# An antibody Fv against a DUF3263 domain-containing protein

The binder covers a mostly helical, arginine-rich surface of a DUF3263 domain-containing protein from Actinomycetes.

Target sequence: MTSEGTSGGTGGGGIGALSPQDEAVLGVERRSWPRPGAKERVIRERLGISPTRYYQLLNALLDDPRALAHDPVTVNRLRRVREARRGRR

Starting Fv: VH: EVQLVESGGGLVQPGGSLRLSCAASGFTFSDYFMNWVRQAPGKGLEWVGQILNFLADYTTHYAESVKGRFTISRDDSKNSLYLQMNSLKTEDTAVYYCARDDLSPSQGIDYWGQGTTVTVSS VL: DIVMTQTPLSLSVTPGQPASISCKSSQSLLYSDGINGLNWVLQKPGQSPQRLIYEVSNRDSGVPDRFSGSGSGTDFTLKISRVEAEDVGVYYCMQTYGPYTFGQGTKLEIK

VH sits over a hydrophobic patch around target L58, L62 and L78 and reaches the basic stretch of R82, R85 and R86. VL covers target R53 and the preceding loop. Numbering is sequential along each chain, and residues without a VH or VL label belong to the target.

Structures and outcomes alike are computed, not measured, with each effect drawn from a comparison of predicted interfaces. Each variant is built on and judged against the reference, the best design so far.

## 1. VH Q50A

VH Q50, in CDR-H2, hydrogen-bonds to T52. Alanine is disfavored by the calculation. No reliable pose emerges, plausibly because a methyl group cannot supply that bond.

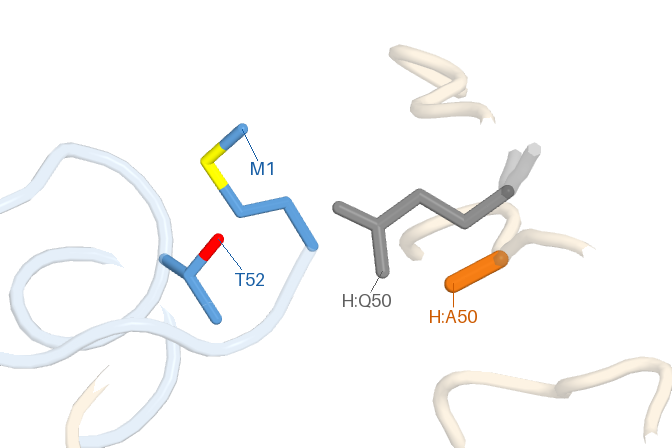
VH Q50A near target T52, with the old side chain gray, the new one orange and target residues blue. In every panel, a dashed line is a polar contact in that particular model; the text follows the consensus of the predictions, so the two can differ.

## 2. VH D31A and VH F33L

In CDR-H1, VH D31 forms a salt bridge with R86, while VH F33 lies against T52, Y55 and Q56. The predicted loss is large, and the complex cannot be placed with confidence. Losing either the charge or the ring could be responsible.

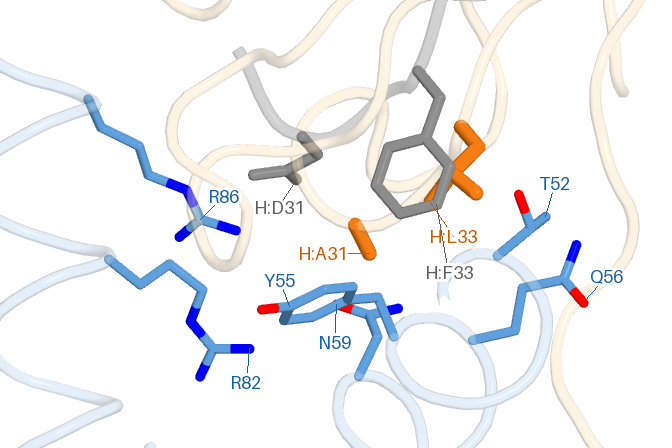
VH D31A and VH F33L with target T52, Y55, Q56 and R86.

## 3. VH S104G and VL I35V

VH S104, in CDR-H3, grazes Q56 and A60, and VL I35, in CDR-L1, rests on R53. The pair gives a predicted gain and becomes the reference. Glycine still brushes Q56, valine keeps the R53 contact, and VH Y58 gains a hydrogen bond to R85. Smaller side chains may let the Fv settle differently, but neither replacement can take the credit alone.

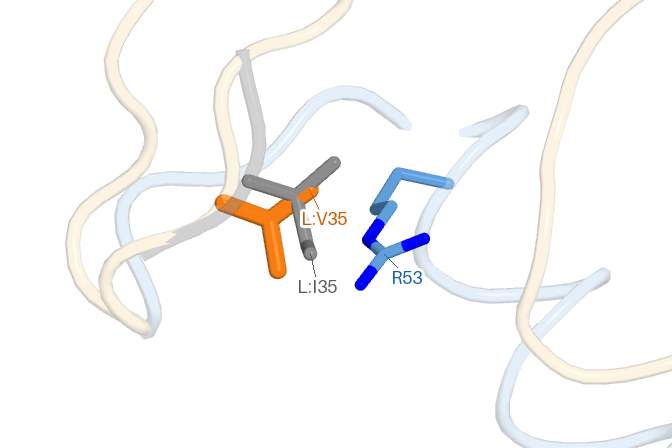
VL I35V beside target R53.

## 4. VH S30F and VH G104R

VH S30, in CDR-H1, lightly touches R85 and R86, as VH G104 does Q56. The calculation is essentially indifferent, so the reference stands. Phenylalanine packs against R86 while VH T28 loses that contact, and arginine only skims Q56. CDR-H3 also trades contacts, so gains and losses may cancel.

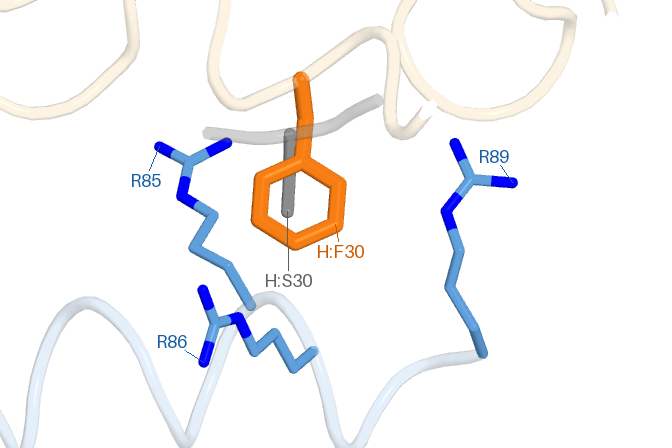
VH S30F with target R85, R86 and R89.

## 5. VH D31G and VH L52N

VH D31 pairs with R86, and VH L52, in CDR-H2, leans on T52. This variant is strongly disfavored by the calculation and has no dependable pose. It removes a charge and makes a nonpolar contact polar, either of which could be costly.

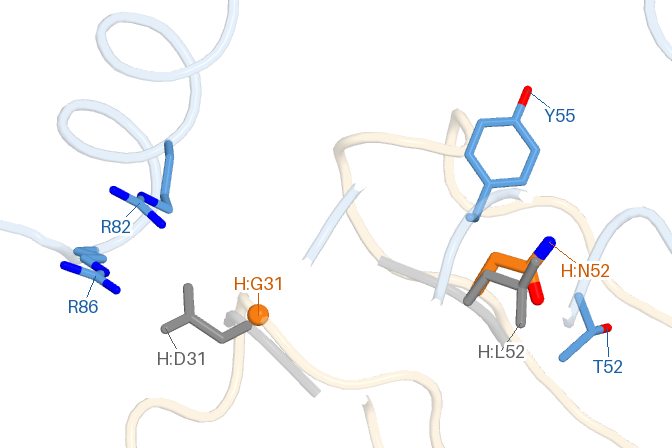
VH D31G and VH L52N laid onto the earlier design's pose, with target T52, Y55, R82 and R86.

## 6. VH L52G

Here only VH L52, which packs against T52, is replaced. A large predicted loss follows, leaving the docking uncertain. The leucine probably supplies needed packing, and glycine may also loosen the loop.

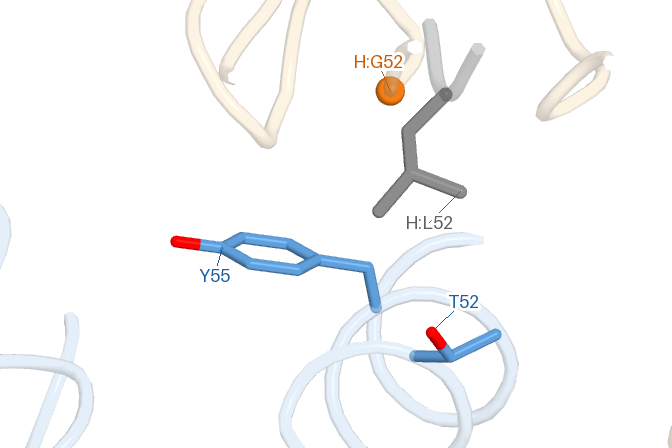
VH L52G with target T52 and Y55.

## 7. VH F33I and VH L103S

VH F33 spans T52, Y55 and Q56, while VH L103, in CDR-H3, rests on N59. The result is a predicted loss. Isoleucine reaches only Q56, and the serine makes a backbone hydrogen bond to N59. New contacts from VH L52, VH D101 and VH Q107 apparently fail to offset the reduced packing at the replaced positions.

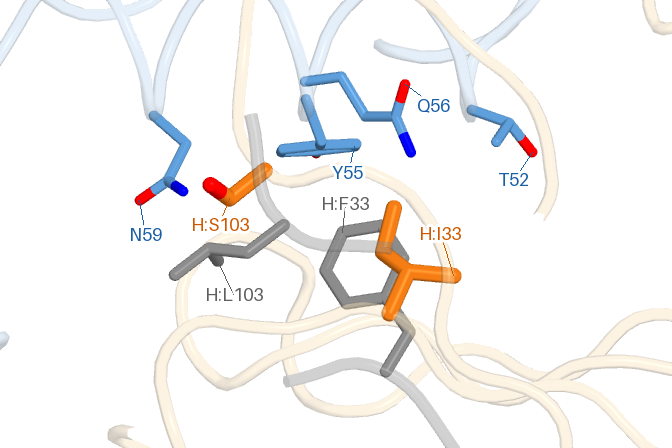
VH F33I and VH L103S with target T52, Y55, Q56 and N59.

## 8. VH F33V

The VH F33 ring over T52, Y55 and Q56 gives way to valine. The calculation strongly disfavors this and finds no convincing pose. A short, branched side chain probably cannot cover the same stretch of helix.

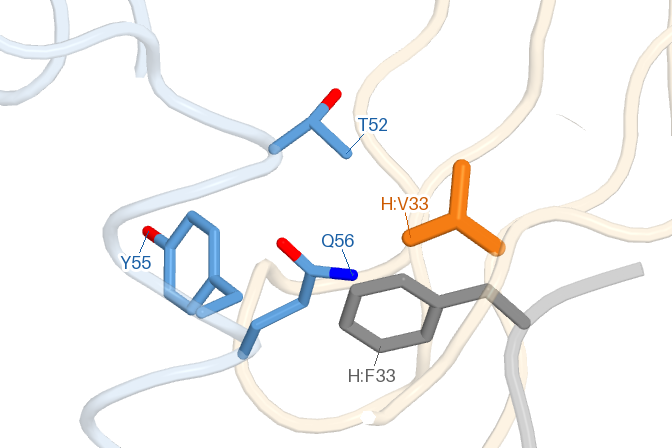
VH F33V with target T52, Y55 and Q56.

## 9. VH L55F and VL V35D

VH L55, in CDR-H2, nestles among Y55, L58, N59, L62 and L78, and VL V35 touches R53. Together the replacements bring a large predicted loss, with no trustworthy geometry. Phenylalanine may crowd the hydrophobic patch, or aspartate may sit poorly near the acidic VL D33 and VL E55, which already pair with R53.

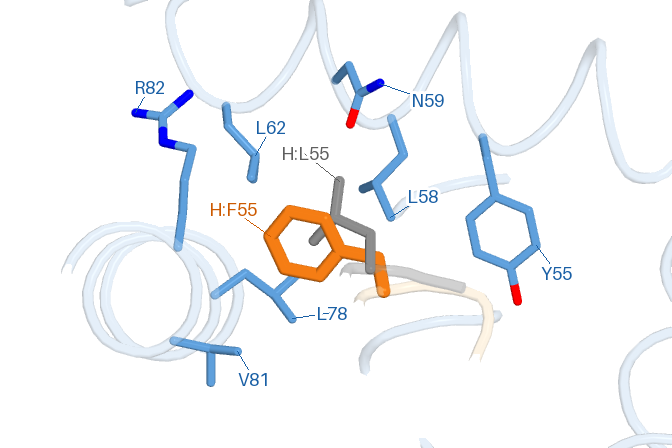
VH L55F among target Y55, L58, N59, L62 and L78.

## 10. VH D31E and VH L55F

VH D31 bridges to R86, and VH L55 occupies the hydrophobic patch. The variant is heavily disfavored by the calculation, and its pose is unresolved. Phenylalanine is a suspect, being shared with the previous variant, though glutamate's extra length could also upset the salt bridge.

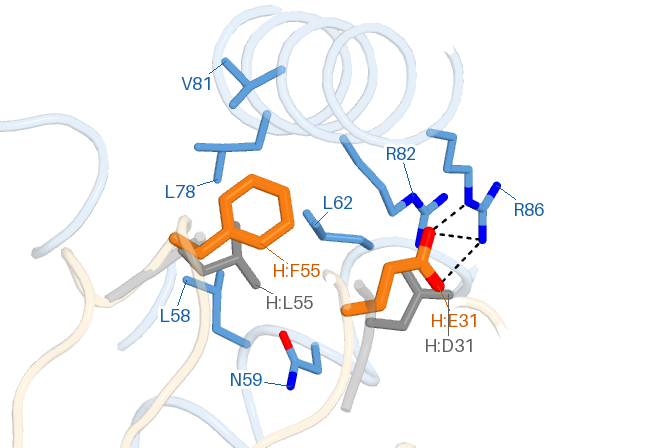
VH D31E and VH L55F with target L58, L62, L78 and R86.

## 11. VL S32G

VL S32, in CDR-L1, hydrogen-bonds to the backbone of L47. Glycine is favored by the calculation and joins the reference. It bonds backbone to backbone with G48, while VH P105 gains packing against A60. Glycine's flexibility probably lets the two loops meet more closely.

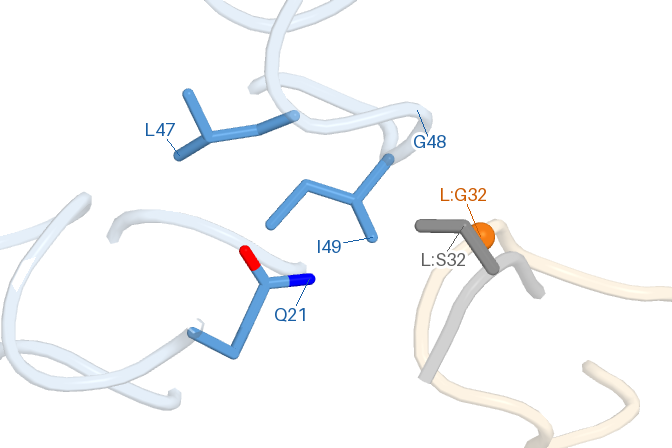
VL S32G with target Q21, L47, G48 and I49.

## 12. VH F33I

VH F33, still against T52, Y55 and Q56, now becomes isoleucine with no accompanying replacement. The predicted loss is large, and no pose is well supported. Hydrophobicity alone seems insufficient without the broad, flat ring.

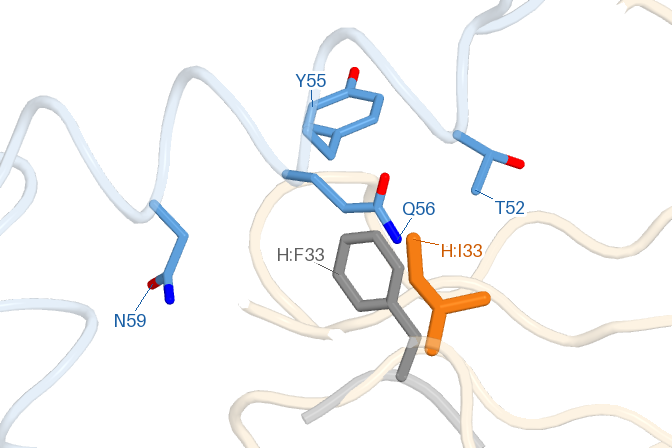
VH F33I with target T52, Y55, Q56 and N59.

## 13. VH G104H

In this reference, VH G104 makes a backbone hydrogen bond to Q56. Histidine is strongly disfavored by the calculation. It finds no steady partner, and although its loop neighbors gain contacts, VH L55 loses Y55 and both VH S30 and VH Y58 lose packing on R85. The Fv may be shifting. Bulk alone is an incomplete explanation, since arginine is tolerated in variant 4, before this backbone bond appears.

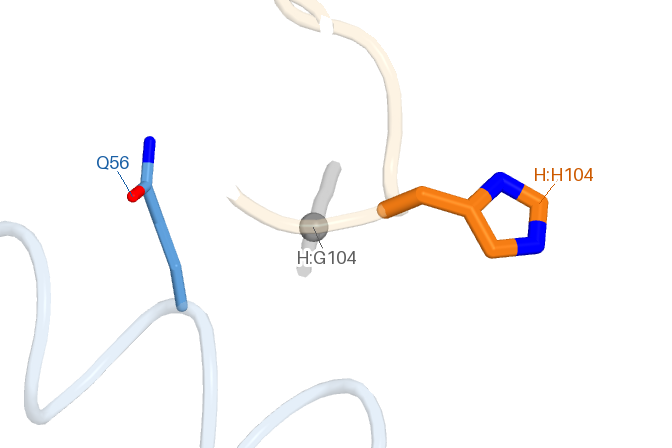
VH G104H beside target Q56.

## 14. VH G104L and VH Q107Y

Within CDR-H3, VH G104 bonds to Q56 and VH Q107 lies against R53. Replacing both produces a large predicted loss. With no reliable pose to inspect, crowding against the target helix is only a guess.

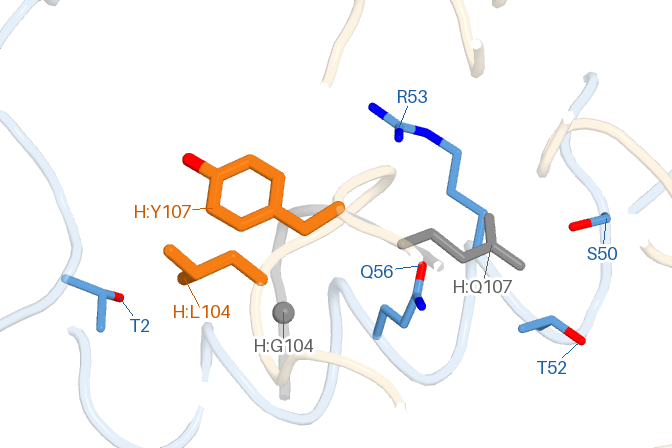
VH G104L and VH Q107Y with target T52, R53 and Q56.

## 15. VH F33A

Alanine replaces the VH F33 ring that covers T52, Y55 and Q56. The calculation disfavors it sharply and cannot settle on a complex. This fits the other replacements here, suggesting that the ring is an anchor.

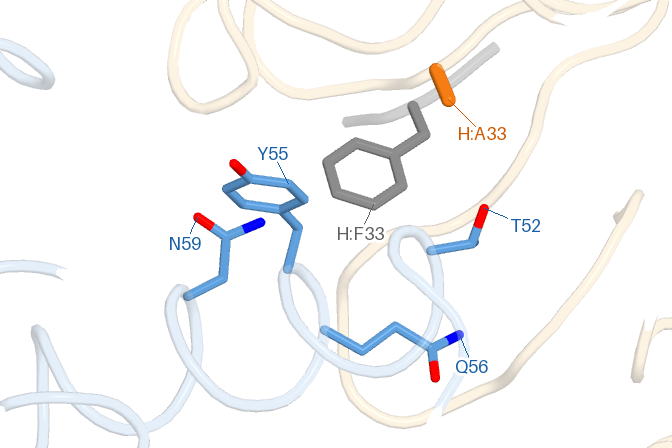
VH F33A with target T52, Y55, Q56 and N59.

## 16. VH D101N and VH G104S

VH D101, in CDR-H3, only grazes Q56, to which VH G104 hydrogen-bonds. The outcome is a large predicted loss. Both new residues merely brush Q56, VL Y31 loses its hydrogen bond to S50, and VH S30 no longer packs against R85. Removing either the charge or the glycine may reshape the loop and unseat distant contacts.

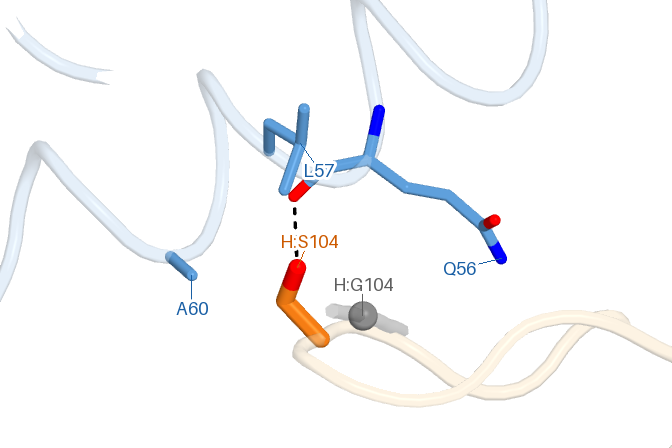
VH G104S with target Q56, L57 and A60.

## 17. VH F54K and VL G32S

VH F54, in CDR-H2, lies across V81, R82 and R85, while VL G32 bonds to the G48 backbone. This pair is strongly disfavored by the calculation, with no credible docking. Lysine among arginines is probably repelled, but the serine also undoes an earlier gain, so the costs cannot be separated.

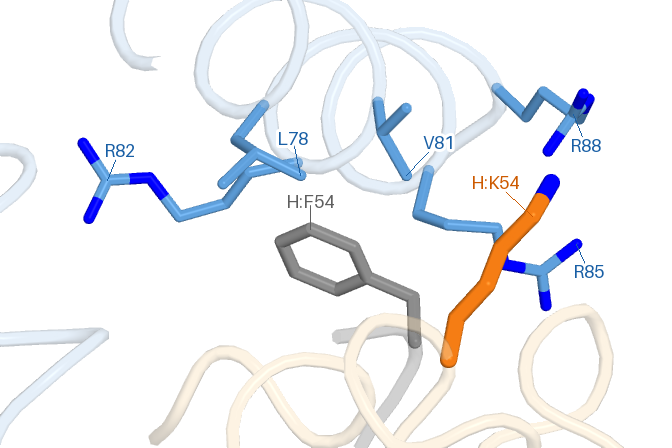
VH F54K with target V81, R82, R85 and R88.

## 18. VH Y58D and VH L103Y

VH Y58, in CDR-H2, packs against and hydrogen-bonds to R85, and VH L103 makes a backbone hydrogen bond to N59. A predicted gain makes this variant the reference. Aspartate forms a salt bridge with R85, as does framework residue VH D76. Tyrosine keeps the backbone bond, adds packing and hydrogen bonding at N59, and hydrogen-bonds to D63 and R82. Both charge pairing and the tyrosine's polar reach plausibly help, though neither is tested alone.

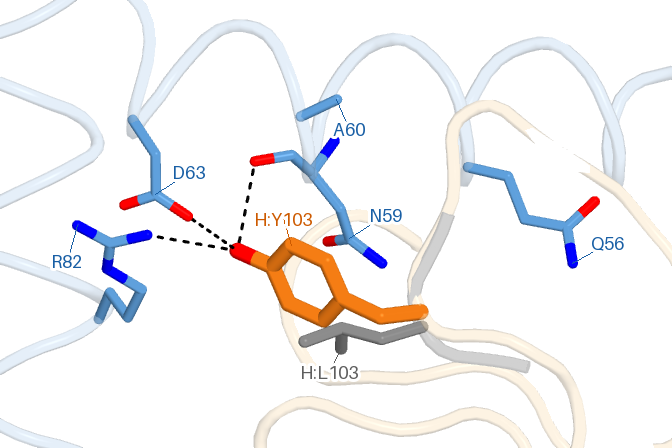
VH L103Y with target N59, D63 and R82.

## What the target wants

Variant 18 is the best design overall, a large predicted gain over the start. It carries VH Y58D, VH L103Y, VH S104G, VL S32G and VL I35V.

Final Fv: VH: EVQLVESGGGLVQPGGSLRLSCAASGFTFSDYFMNWVRQAPGKGLEWVGQILNFLADDTTHYAESVKGRFTISRDDSKNSLYLQMNSLKTEDTAVYYCARDDYGPSQGIDYWGQGTTVTVSS VL: DIVMTQTPLSLSVTPGQPASISCKSSQSLLYGDGVNGLNWVLQKPGQSPQRLIYEVSNRDSGVPDRFSGSGSGTDFTLKISRVEAEDVGVYYCMQTYGPYTFGQGTKLEIK

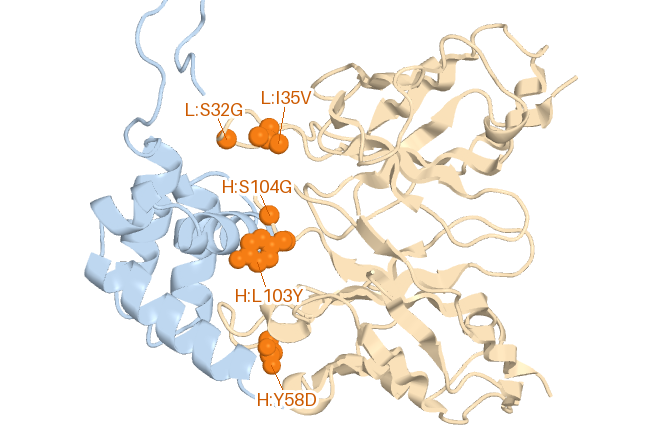
The final complex, with the target pale blue, the binder pale orange and side chains that differ from the start as orange spheres.

The predictions most clearly favor phenylalanine at VH 33 over T52, Y55 and Q56, with VH Q50 hydrogen-bonding to T52 and VH L52 packing against it. They also favor glycine at VL 32, beside the G48 backbone, and at VH 104, beside Q56.

Less directly, paired replacements support keeping VH L55 in the hydrophobic patch and VH F54 across V81, R82 and R85. They point to aspartates at VH 31 and VH 58 for R86 and R85, tyrosine at VH 103 for N59, D63 and R82, and a small nonpolar residue at VL 35 against R53.

The calculation argues against shrinking VH 33, VH 50 or VH 52, or adding a side chain at VH 104 in the final design. More tentatively, it disfavors a ring at VH 55 and a positive charge at VH 54, facing the target's arginines.